Designing a minibinder against an iron chaperone from Microbacterium fandaimingii

The surface that the binder covers on this iron chaperone is mainly one face of a helix near the N-terminus, with the loop leading into it. It mixes exposed hydrophobic side chains with charged ones.

Target sequence: MTTAETAPAGGFTDDERAAIKTRAAELRAEGKKGAKKADDLQAVIDAVAKMPPADRELAERVHSTITATAPELAPKTWYGMPAYANAEGKIVVTFKHSGKFKTRYSTIEFQDAAILDEGDIWPVSWAIPAWTPTVEATIVKAVAAAIRSS

Starting binder, 82 residues: SMTIPQLVAALQANPEGNKRLMMQLVDLMLEEAASFGRHARKNKKKKRKLKKKFRKILKKLSSQLTEEDQEFLMDIMIDLMN

Structure prediction before any mutation:
Amino acid sequence: MTTAETAPAGGFTDDERAAIKTRAAELRAEGKKGAKKADDLQAVIDAVAKMPPADRELAERVHSTITATAPELAPKTWYGMPAYANAEGKIVVTFKHSGKFKTRYSTIEFQDAAILDEGDIWPVSWAIPAWTPTVEATIVKAVAAAIRSS
Amino acid sequence: SMTIPQLVAALQANPEGNKRLMMQLVDLMLEEAASFGRHARKNKKKKRKLKKKFRKILKKLSSQLTEEDQEFLMDIMIDLMN
């Protein structure tokens, strides 16, 4: 629940409504023949450029780290967020900047296509309040593991 | 991955709401609407059936979606279906 008044137990915030509209636009674009990888990358670049400055710097470092670690992942946007998809088009990992839904930290989230399986329980999402060498090393390790498909 | 009926049942079992499950449901409904628009947009009978299906789903979740939210989602899905 946001600080803004909502009617019943739920209701979409303005940010959630905007995200839903963005997703609809993404889906319409996917339906057009000839969608290009350059256009998808540009959408990520544009999305990052719109972030608040501190979030933008973090997003740029995350983007560089993911693309360097896993060049086979294709950058695209998903709900207006940087996302990185495998050859089948399934999203493996996303970056959600703290300003998007007004949280204390940004998040890197791995999706069902990420093969992070380890024992009976494993992490799939990390909070990132700031960039440090530990953050970089963790992302490199997780991304490298996530793309080790069978 | 949960199906649309499974997500609806889970949301009904938790009437105070669960935003994560709601957004998963919205994502699947948007994808279904967009798929219809890509593959079946000219089929008026199937379009009416899908619109009715979507309205029934949203109405079942009225405790968690305002009327304004329901109209917002329906407008978007109808646009994607065209």

At the start, binder helices 2 and 4 lie against target Phe12, Ile20 and Leu27, and form salt bridges with target Glu16, Arg17, Arg23 and Arg28. The structures and the effect of every edit are computed, not measured. Each candidate is made from the template, the best design so far, and compared with it. Edits always refer to the binder.

1. Q: What do Ala9→Lys and Thr66→Phe do to the starting design? A: The candidate outperforms it in silico and becomes the template. In a binder loop, position 66 trades contact with target Pro8 for contact with Gly11, whose exposed backbone can suit a flat ring. Position 9, in helix 1, stays clear of the target, and binder Glu31 loses touch with target Leu27. Neither edit can be credited alone.

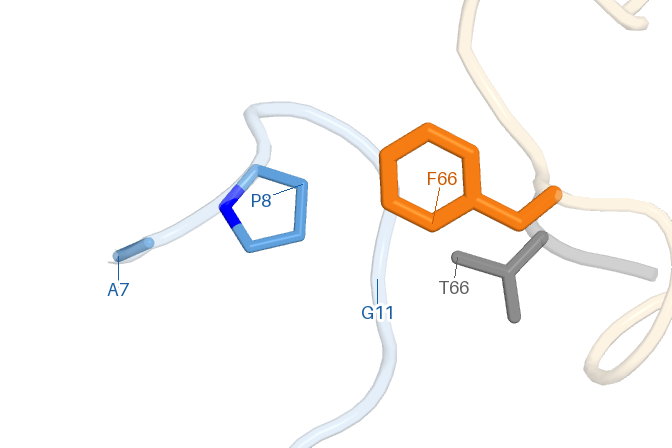
Thr66→Phe near target Pro8 and Gly11, with the old side chain gray, the new one orange and target residues blue. These views use one predicted model apiece and draw its polar contacts as dashes; the discussion ignores those that don't recur across predictions.

2. Q: How does Met23→Phe fare in helix 2? A: Predicted binding is improved, and the edit is carried forward. Methionine met only target Ile20, whereas phenylalanine also reaches Phe12 and Glu16. Binder Met22 gains contact with target Phe12, and binder Asp79 a backbone hydrogen bond with target Arg28. The broad, rigid ring probably covers this largely hydrophobic patch better than a flexible chain.

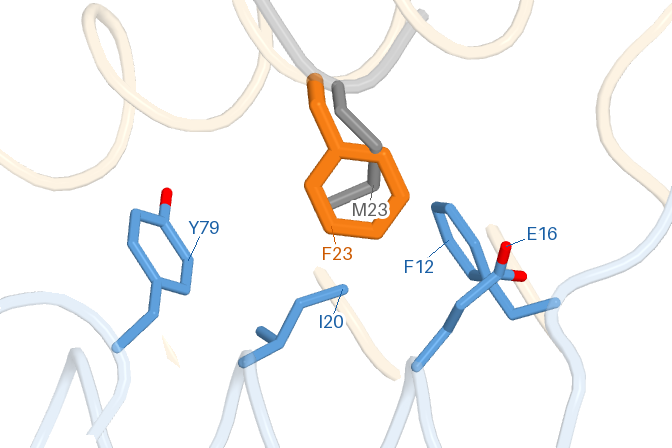
Met23→Phe with target Phe12, Glu16, Ile20 and Tyr79.

3. Q: What follows from Lys19→Asn, Phe23→Leu and Leu30→Ile, all in helix 2? A: Predicted binding is sharply reduced, so the template stays. Asn19 hydrogen-bonds to target Glu16 but lacks lysine's salt bridge and its bond to the Gly11 backbone. Leu23 retains only target Phe12. Although Ile30 adds target Leu27, binder Asp27 loses its salt bridge to target Arg23. Thinner coverage and lost charge pairs may both contribute.

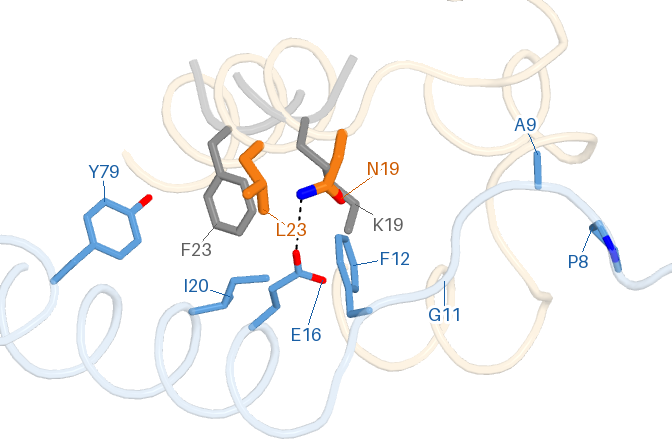
Phe23→Leu and Lys19→Asn with target Gly11, Phe12, Glu16 and Ile20.

4. Q: Does Ile76→Met matter in helix 4? A: Predicted binding is essentially unchanged, and the edit is not kept. Both side chains rest against target Lys21, whose hydrocarbon stem can plausibly accommodate either. Elsewhere, binder Leu80 gains contact with target Arg28, while binder Ser1 loses a hydrogen bond to target Asp112.

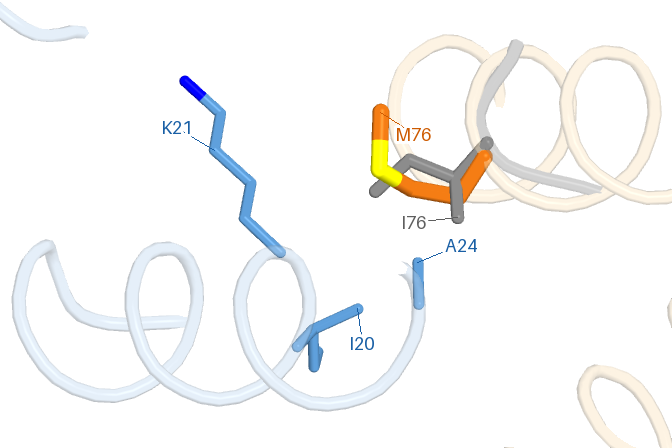
Ile76→Met with target Ile20, Lys21 and Ala24.

5. Q: What about Arg38→Gly, Leu65→Pro and Ile76→Phe together? A: The candidate runs level with the template in silico and is set aside. Gly38 gives up target Gly31 at the end of helix 2. In the loop, Pro65 leaves target Phe12 for Gly10 and a backbone hydrogen bond with Gly11. Phe76 adds target Ala24, while binder Phe72 loses target Lys21. Gains and losses may cancel.

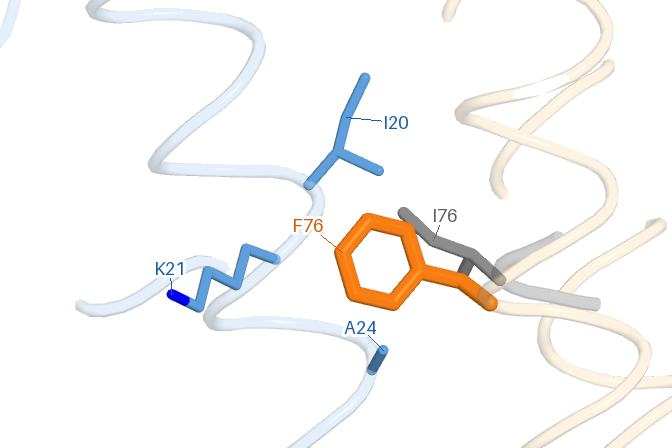
Ile76→Phe with target Ile20, Lys21 and Ala24.

6. Q: Where do Ser1→Ala, Arg38→Leu, Glu68→Asn and Leu80→His lead? A: This candidate underperforms in silico and is dropped. Ala1 lacks serine's hydrogen bond to target Asp112, Leu38 still meets target Gly31, and Asn68 gains a backbone hydrogen bond with target Arg17. At the end of helix 4, His80 hydrogen-bonds to target Arg28 but releases Leu27, as does binder Ala34. New polar bonds may not repay the lost hydrophobic cover, though no edit is isolated.

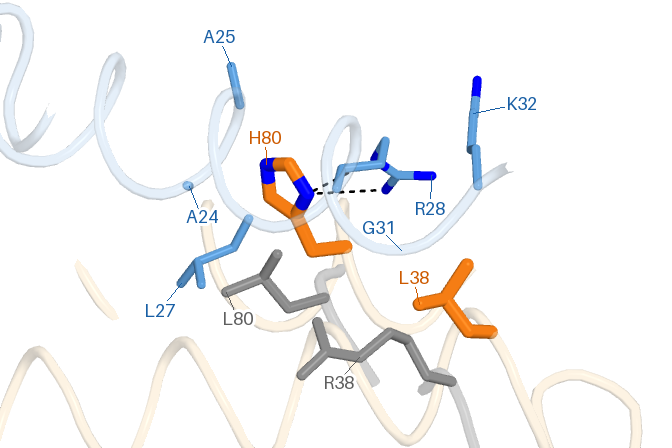
Leu80→His and Arg38→Leu with target Ala24, Leu27, Arg28 and Gly31.

7. Q: What is the effect of Gln64→Met, Leu65→Phe, Phe72→Ile and Leu73→Thr? A: Predicted binding hardly moves, and the template stands. The smaller residues at 72 and 73 largely withdraw helix 4 from target Phe12, Arg17, Ile20 and Lys21. Meanwhile, Met64 forms a backbone hydrogen bond with target Gly11, Phe65 holds on to target Phe12, and binder Lys19 joins it there. These may compensate, so positions 72 and 73 are not shown to be dispensable.

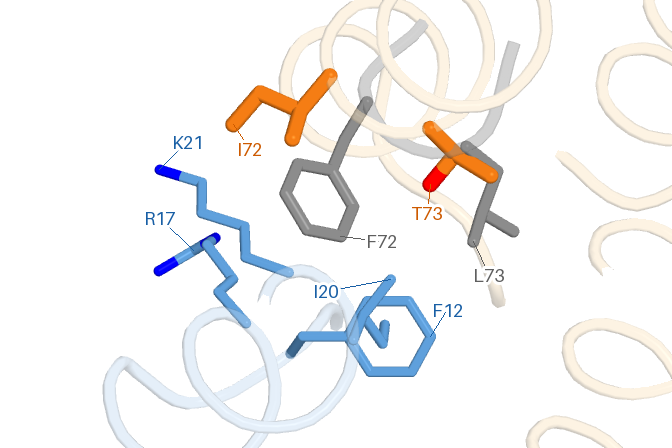
Phe72→Ile and Leu73→Thr with target Phe12, Arg17, Ile20 and Lys21.

8. Q: How do Leu30→Tyr, Gln64→Leu and Glu68→Ala compare with the template? A: They underperform by a wide margin in silico and are discarded. Position 30 shifts from target Arg23 to Ile20 and Leu27, while binder Val26 loses target Ile20 and binder Arg38 loses target Gly31. The Ser1 hydrogen bond also goes. Positions 64 and 68 had only grazed the target, so a plausible inference is that bulky tyrosine unseats helix 2.

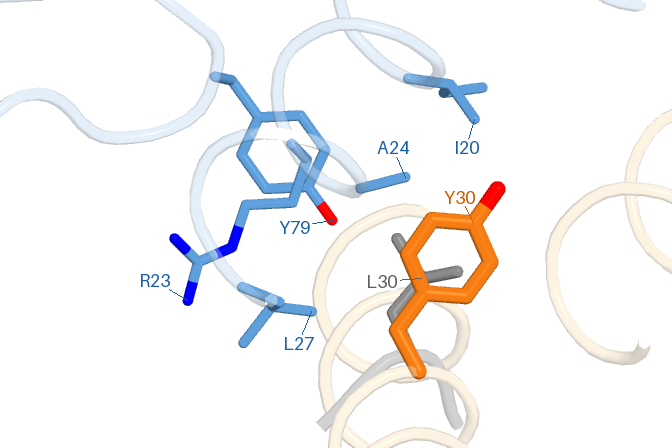
Leu30→Tyr with target Ile20, Arg23 and Leu27.

9. Q: What comes of Phe23→Met, Asp27→Glu, Phe66→Trp and Ile76→Leu? A: Predicted binding is reduced, and none is kept. Met23 touches target Ile20 and Tyr79 but abandons Phe12 and Glu16. Glu27 preserves the salt bridge to target Arg23 and the hydrogen bond to Tyr79. Trp66 moves from target Gly10 and Gly11 to Pro8, and Leu76 adds target Ile20 and Ala24. Given candidate 2, losing the ring at 23 is the likeliest cost.

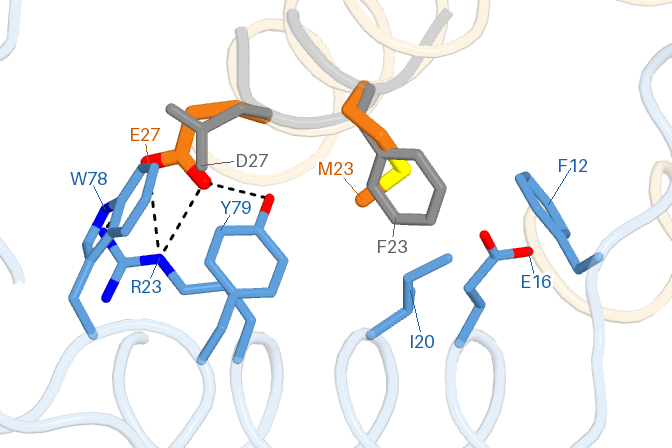
Phe23→Met and Asp27→Glu with target Phe12, Glu16, Ile20, Arg23 and Tyr79.

10. Q: And Asn14→Val, Glu31→Gln, Ser35→Asn and Ala40→Gln? A: The candidate outperforms the template in silico and replaces it. Only position 31, in helix 2, steadily touches the target: neutral glutamine gives up the salt bridge to target Arg23 and lies against Leu27. Binder Asp27 moves its side-chain hydrogen bond from target Tyr79 to Trp78, and binder Phe23 gains a backbone hydrogen bond with Tyr79. Binder Ala34 and Leu80 lose target Leu27. Helix 2 may sit better this way, but which edit is responsible remains open.

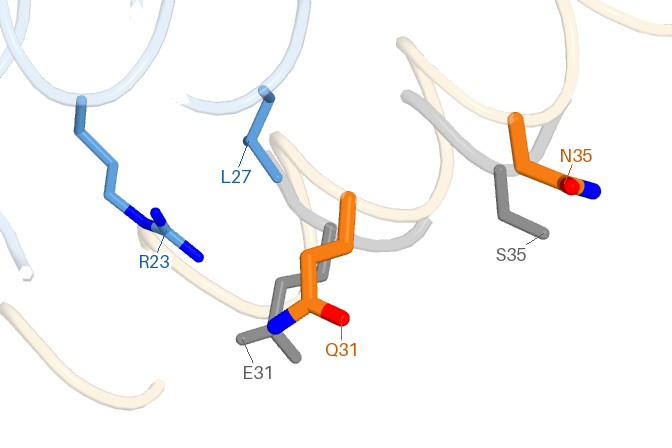
Glu31→Gln and Ser35→Asn with target Arg23 and Leu27.

11. Q: What happens with Phe23→Tyr, Asp27→Tyr, Leu65→Tyr and Asp69→Trp? A: Predicted binding is greatly reduced, and the template stays. The binder can no longer be placed reliably, so new contacts cannot be read. In the template, Asp27 pairs with target Arg23, and Asp69 in helix 4 pairs with target Arg17 and hydrogen-bonds to the Phe12 backbone. Large aromatics cannot form those salt bridges and may also crowd the interface.

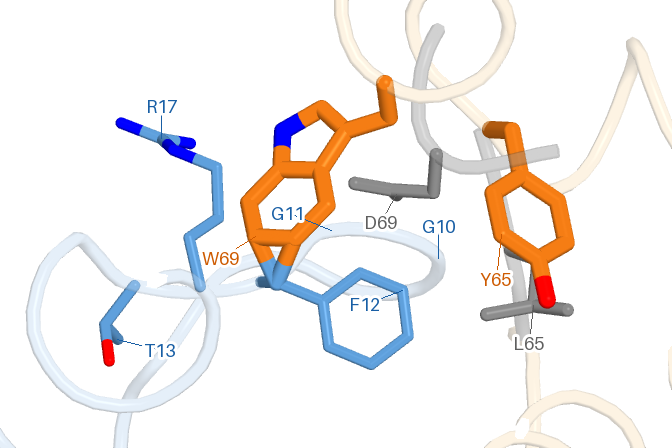
Asp69→Trp and Leu65→Tyr with target Gly11, Phe12 and Arg17.

12. Q: How do Met22→Tyr, Phe23→Met and Gln64→Ile turn out? A: In silico they underperform, and they are left behind. Tyr22 keeps target Phe12, and Ile64 adds a backbone hydrogen bond with target Gly10. Met23, however, holds only target Ile20, losing Glu16 and Tyr79, and binder Asp27 lets go of target Trp78. This again suggests that methionine covers the site less well than phenylalanine.

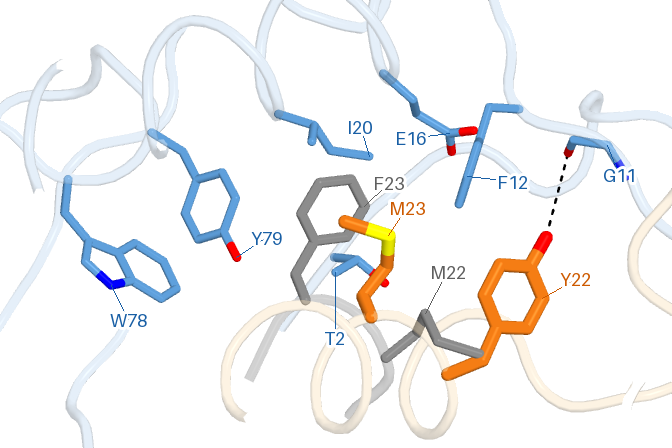
Phe23→Met and Met22→Tyr with target Phe12, Glu16, Ile20, Trp78 and Tyr79.

13. Q: What results from Lys19→Ile, Lys51→Glu and Phe66→Thr? A: Predicted binding is improved, making this the template. Ile19 surrenders the salt bridge to target Glu16 and the hydrogen bond to Gly11, but nestles against target Phe12 and Glu16. Binder Phe23 now also reaches target Ala19 and Phe101. Glu51, in helix 3, is off the interface, and the restored Thr66 only brushes target Gly10 and Gly11. A larger hydrophobic cluster may explain the gain, and a ring at 66 appears unnecessary here.

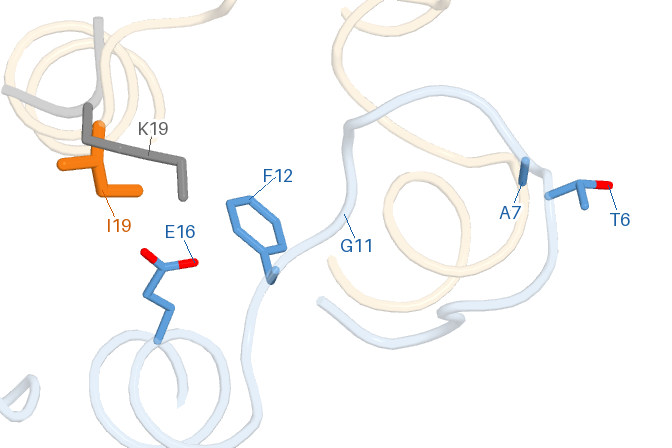
Lys19→Ile with target Gly11, Phe12 and Glu16.

14. Q: What does Glu68→Ala do alone? A: Predicted binding is about the same, so Glu68 stays. Either residue in this helix 4 position only skims target Arg17, and opposite charges that are merely nearby seem to add little. This also makes the edit an unlikely cause of the drop in candidate 8.

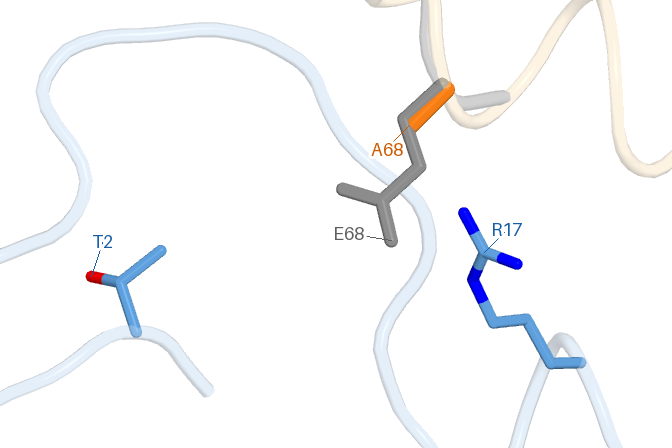
Glu68→Ala with target Thr2 and Arg17.

15. Q: Does Leu65→Lys make a difference? A: The candidate matches the template in silico and is not adopted. Lysine touches target Phe12 as leucine does, presumably because its long hydrocarbon stem can stand in for a hydrophobic side chain in this loop.

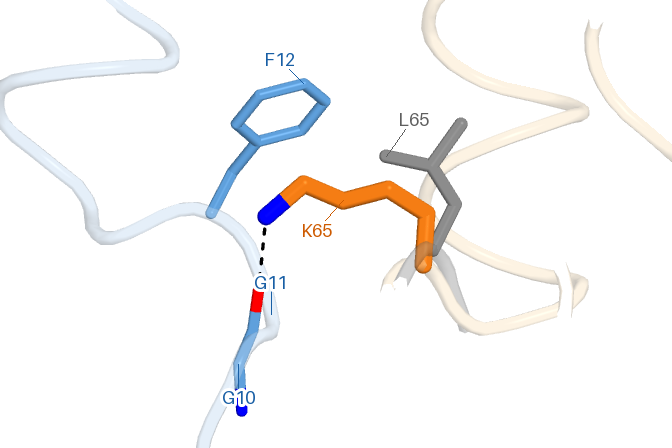
Leu65→Lys with target Gly10, Gly11 and Phe12.

16. Q: What does Ser63→Leu bring? A: Predicted binding is effectively unchanged, and the template is retained. In this binder loop, serine has only a glancing contact with target Ala9 and leucine has no lasting one, so the added hydrophobic surface apparently finds no partner.

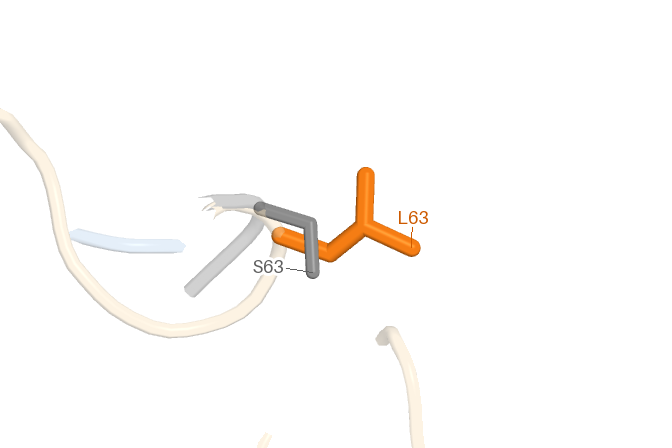
Ser63→Leu, with no target residue close enough to be drawn.

The best design overall is candidate 13, which far outperforms the start in silico and has a confidently predicted interface. It carries Ala9→Lys, Asn14→Val, Lys19→Ile, Met23→Phe, Glu31→Gln, Ser35→Asn, Ala40→Gln and Lys51→Glu.

Final sequence: SMTIPQLVKALQAVPEGNIRLMFQLVDLMLQEAANFGRHQRKNKKKKRKLEKKFRKILKKLSSQLTEEDQEFLMDIMIDLMN

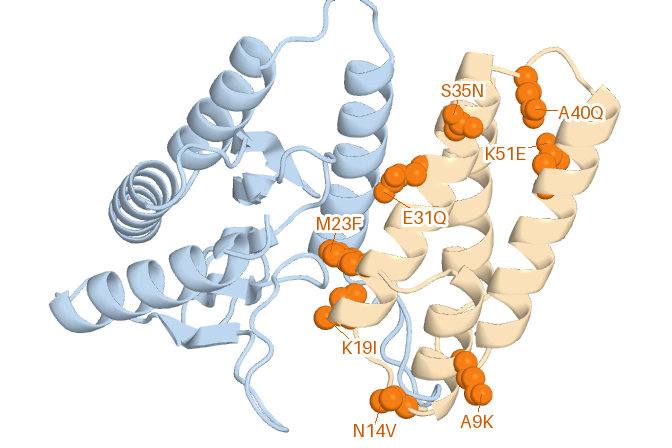
The final complex, with the target pale blue, the binder pale orange and side chains that differ from the start as orange spheres.

What does this target want from a binder? Above all, the predictions favor hydrophobic cover over target Phe12 and Ile20. Phenylalanine at binder position 23 has the clearest support, as the only edit to improve predicted binding by itself. In the best design, binder Ile19, Met22, Val26, Phe72 and Leu73 complete that cover, while Leu30, Gln31 and Leu80 continue along the target helix.

Around this patch, the favored designs keep acids at binder positions 27, 69 and 79, facing target Arg23, Arg17 and Arg28, though none is tested alone. Salt bridges from binder positions 19 and 31 seem expendable. Binder positions 63, 65 and 68 tolerate the single edits tried, and 76 accepts either isoleucine or methionine.

With the caveat that these edits come in groups, the predictions argue against replacing binder Phe23 with leucine or methionine, putting tyrosine at 30 or histidine at 80, and exchanging Asp27 and Asp69 for large aromatics.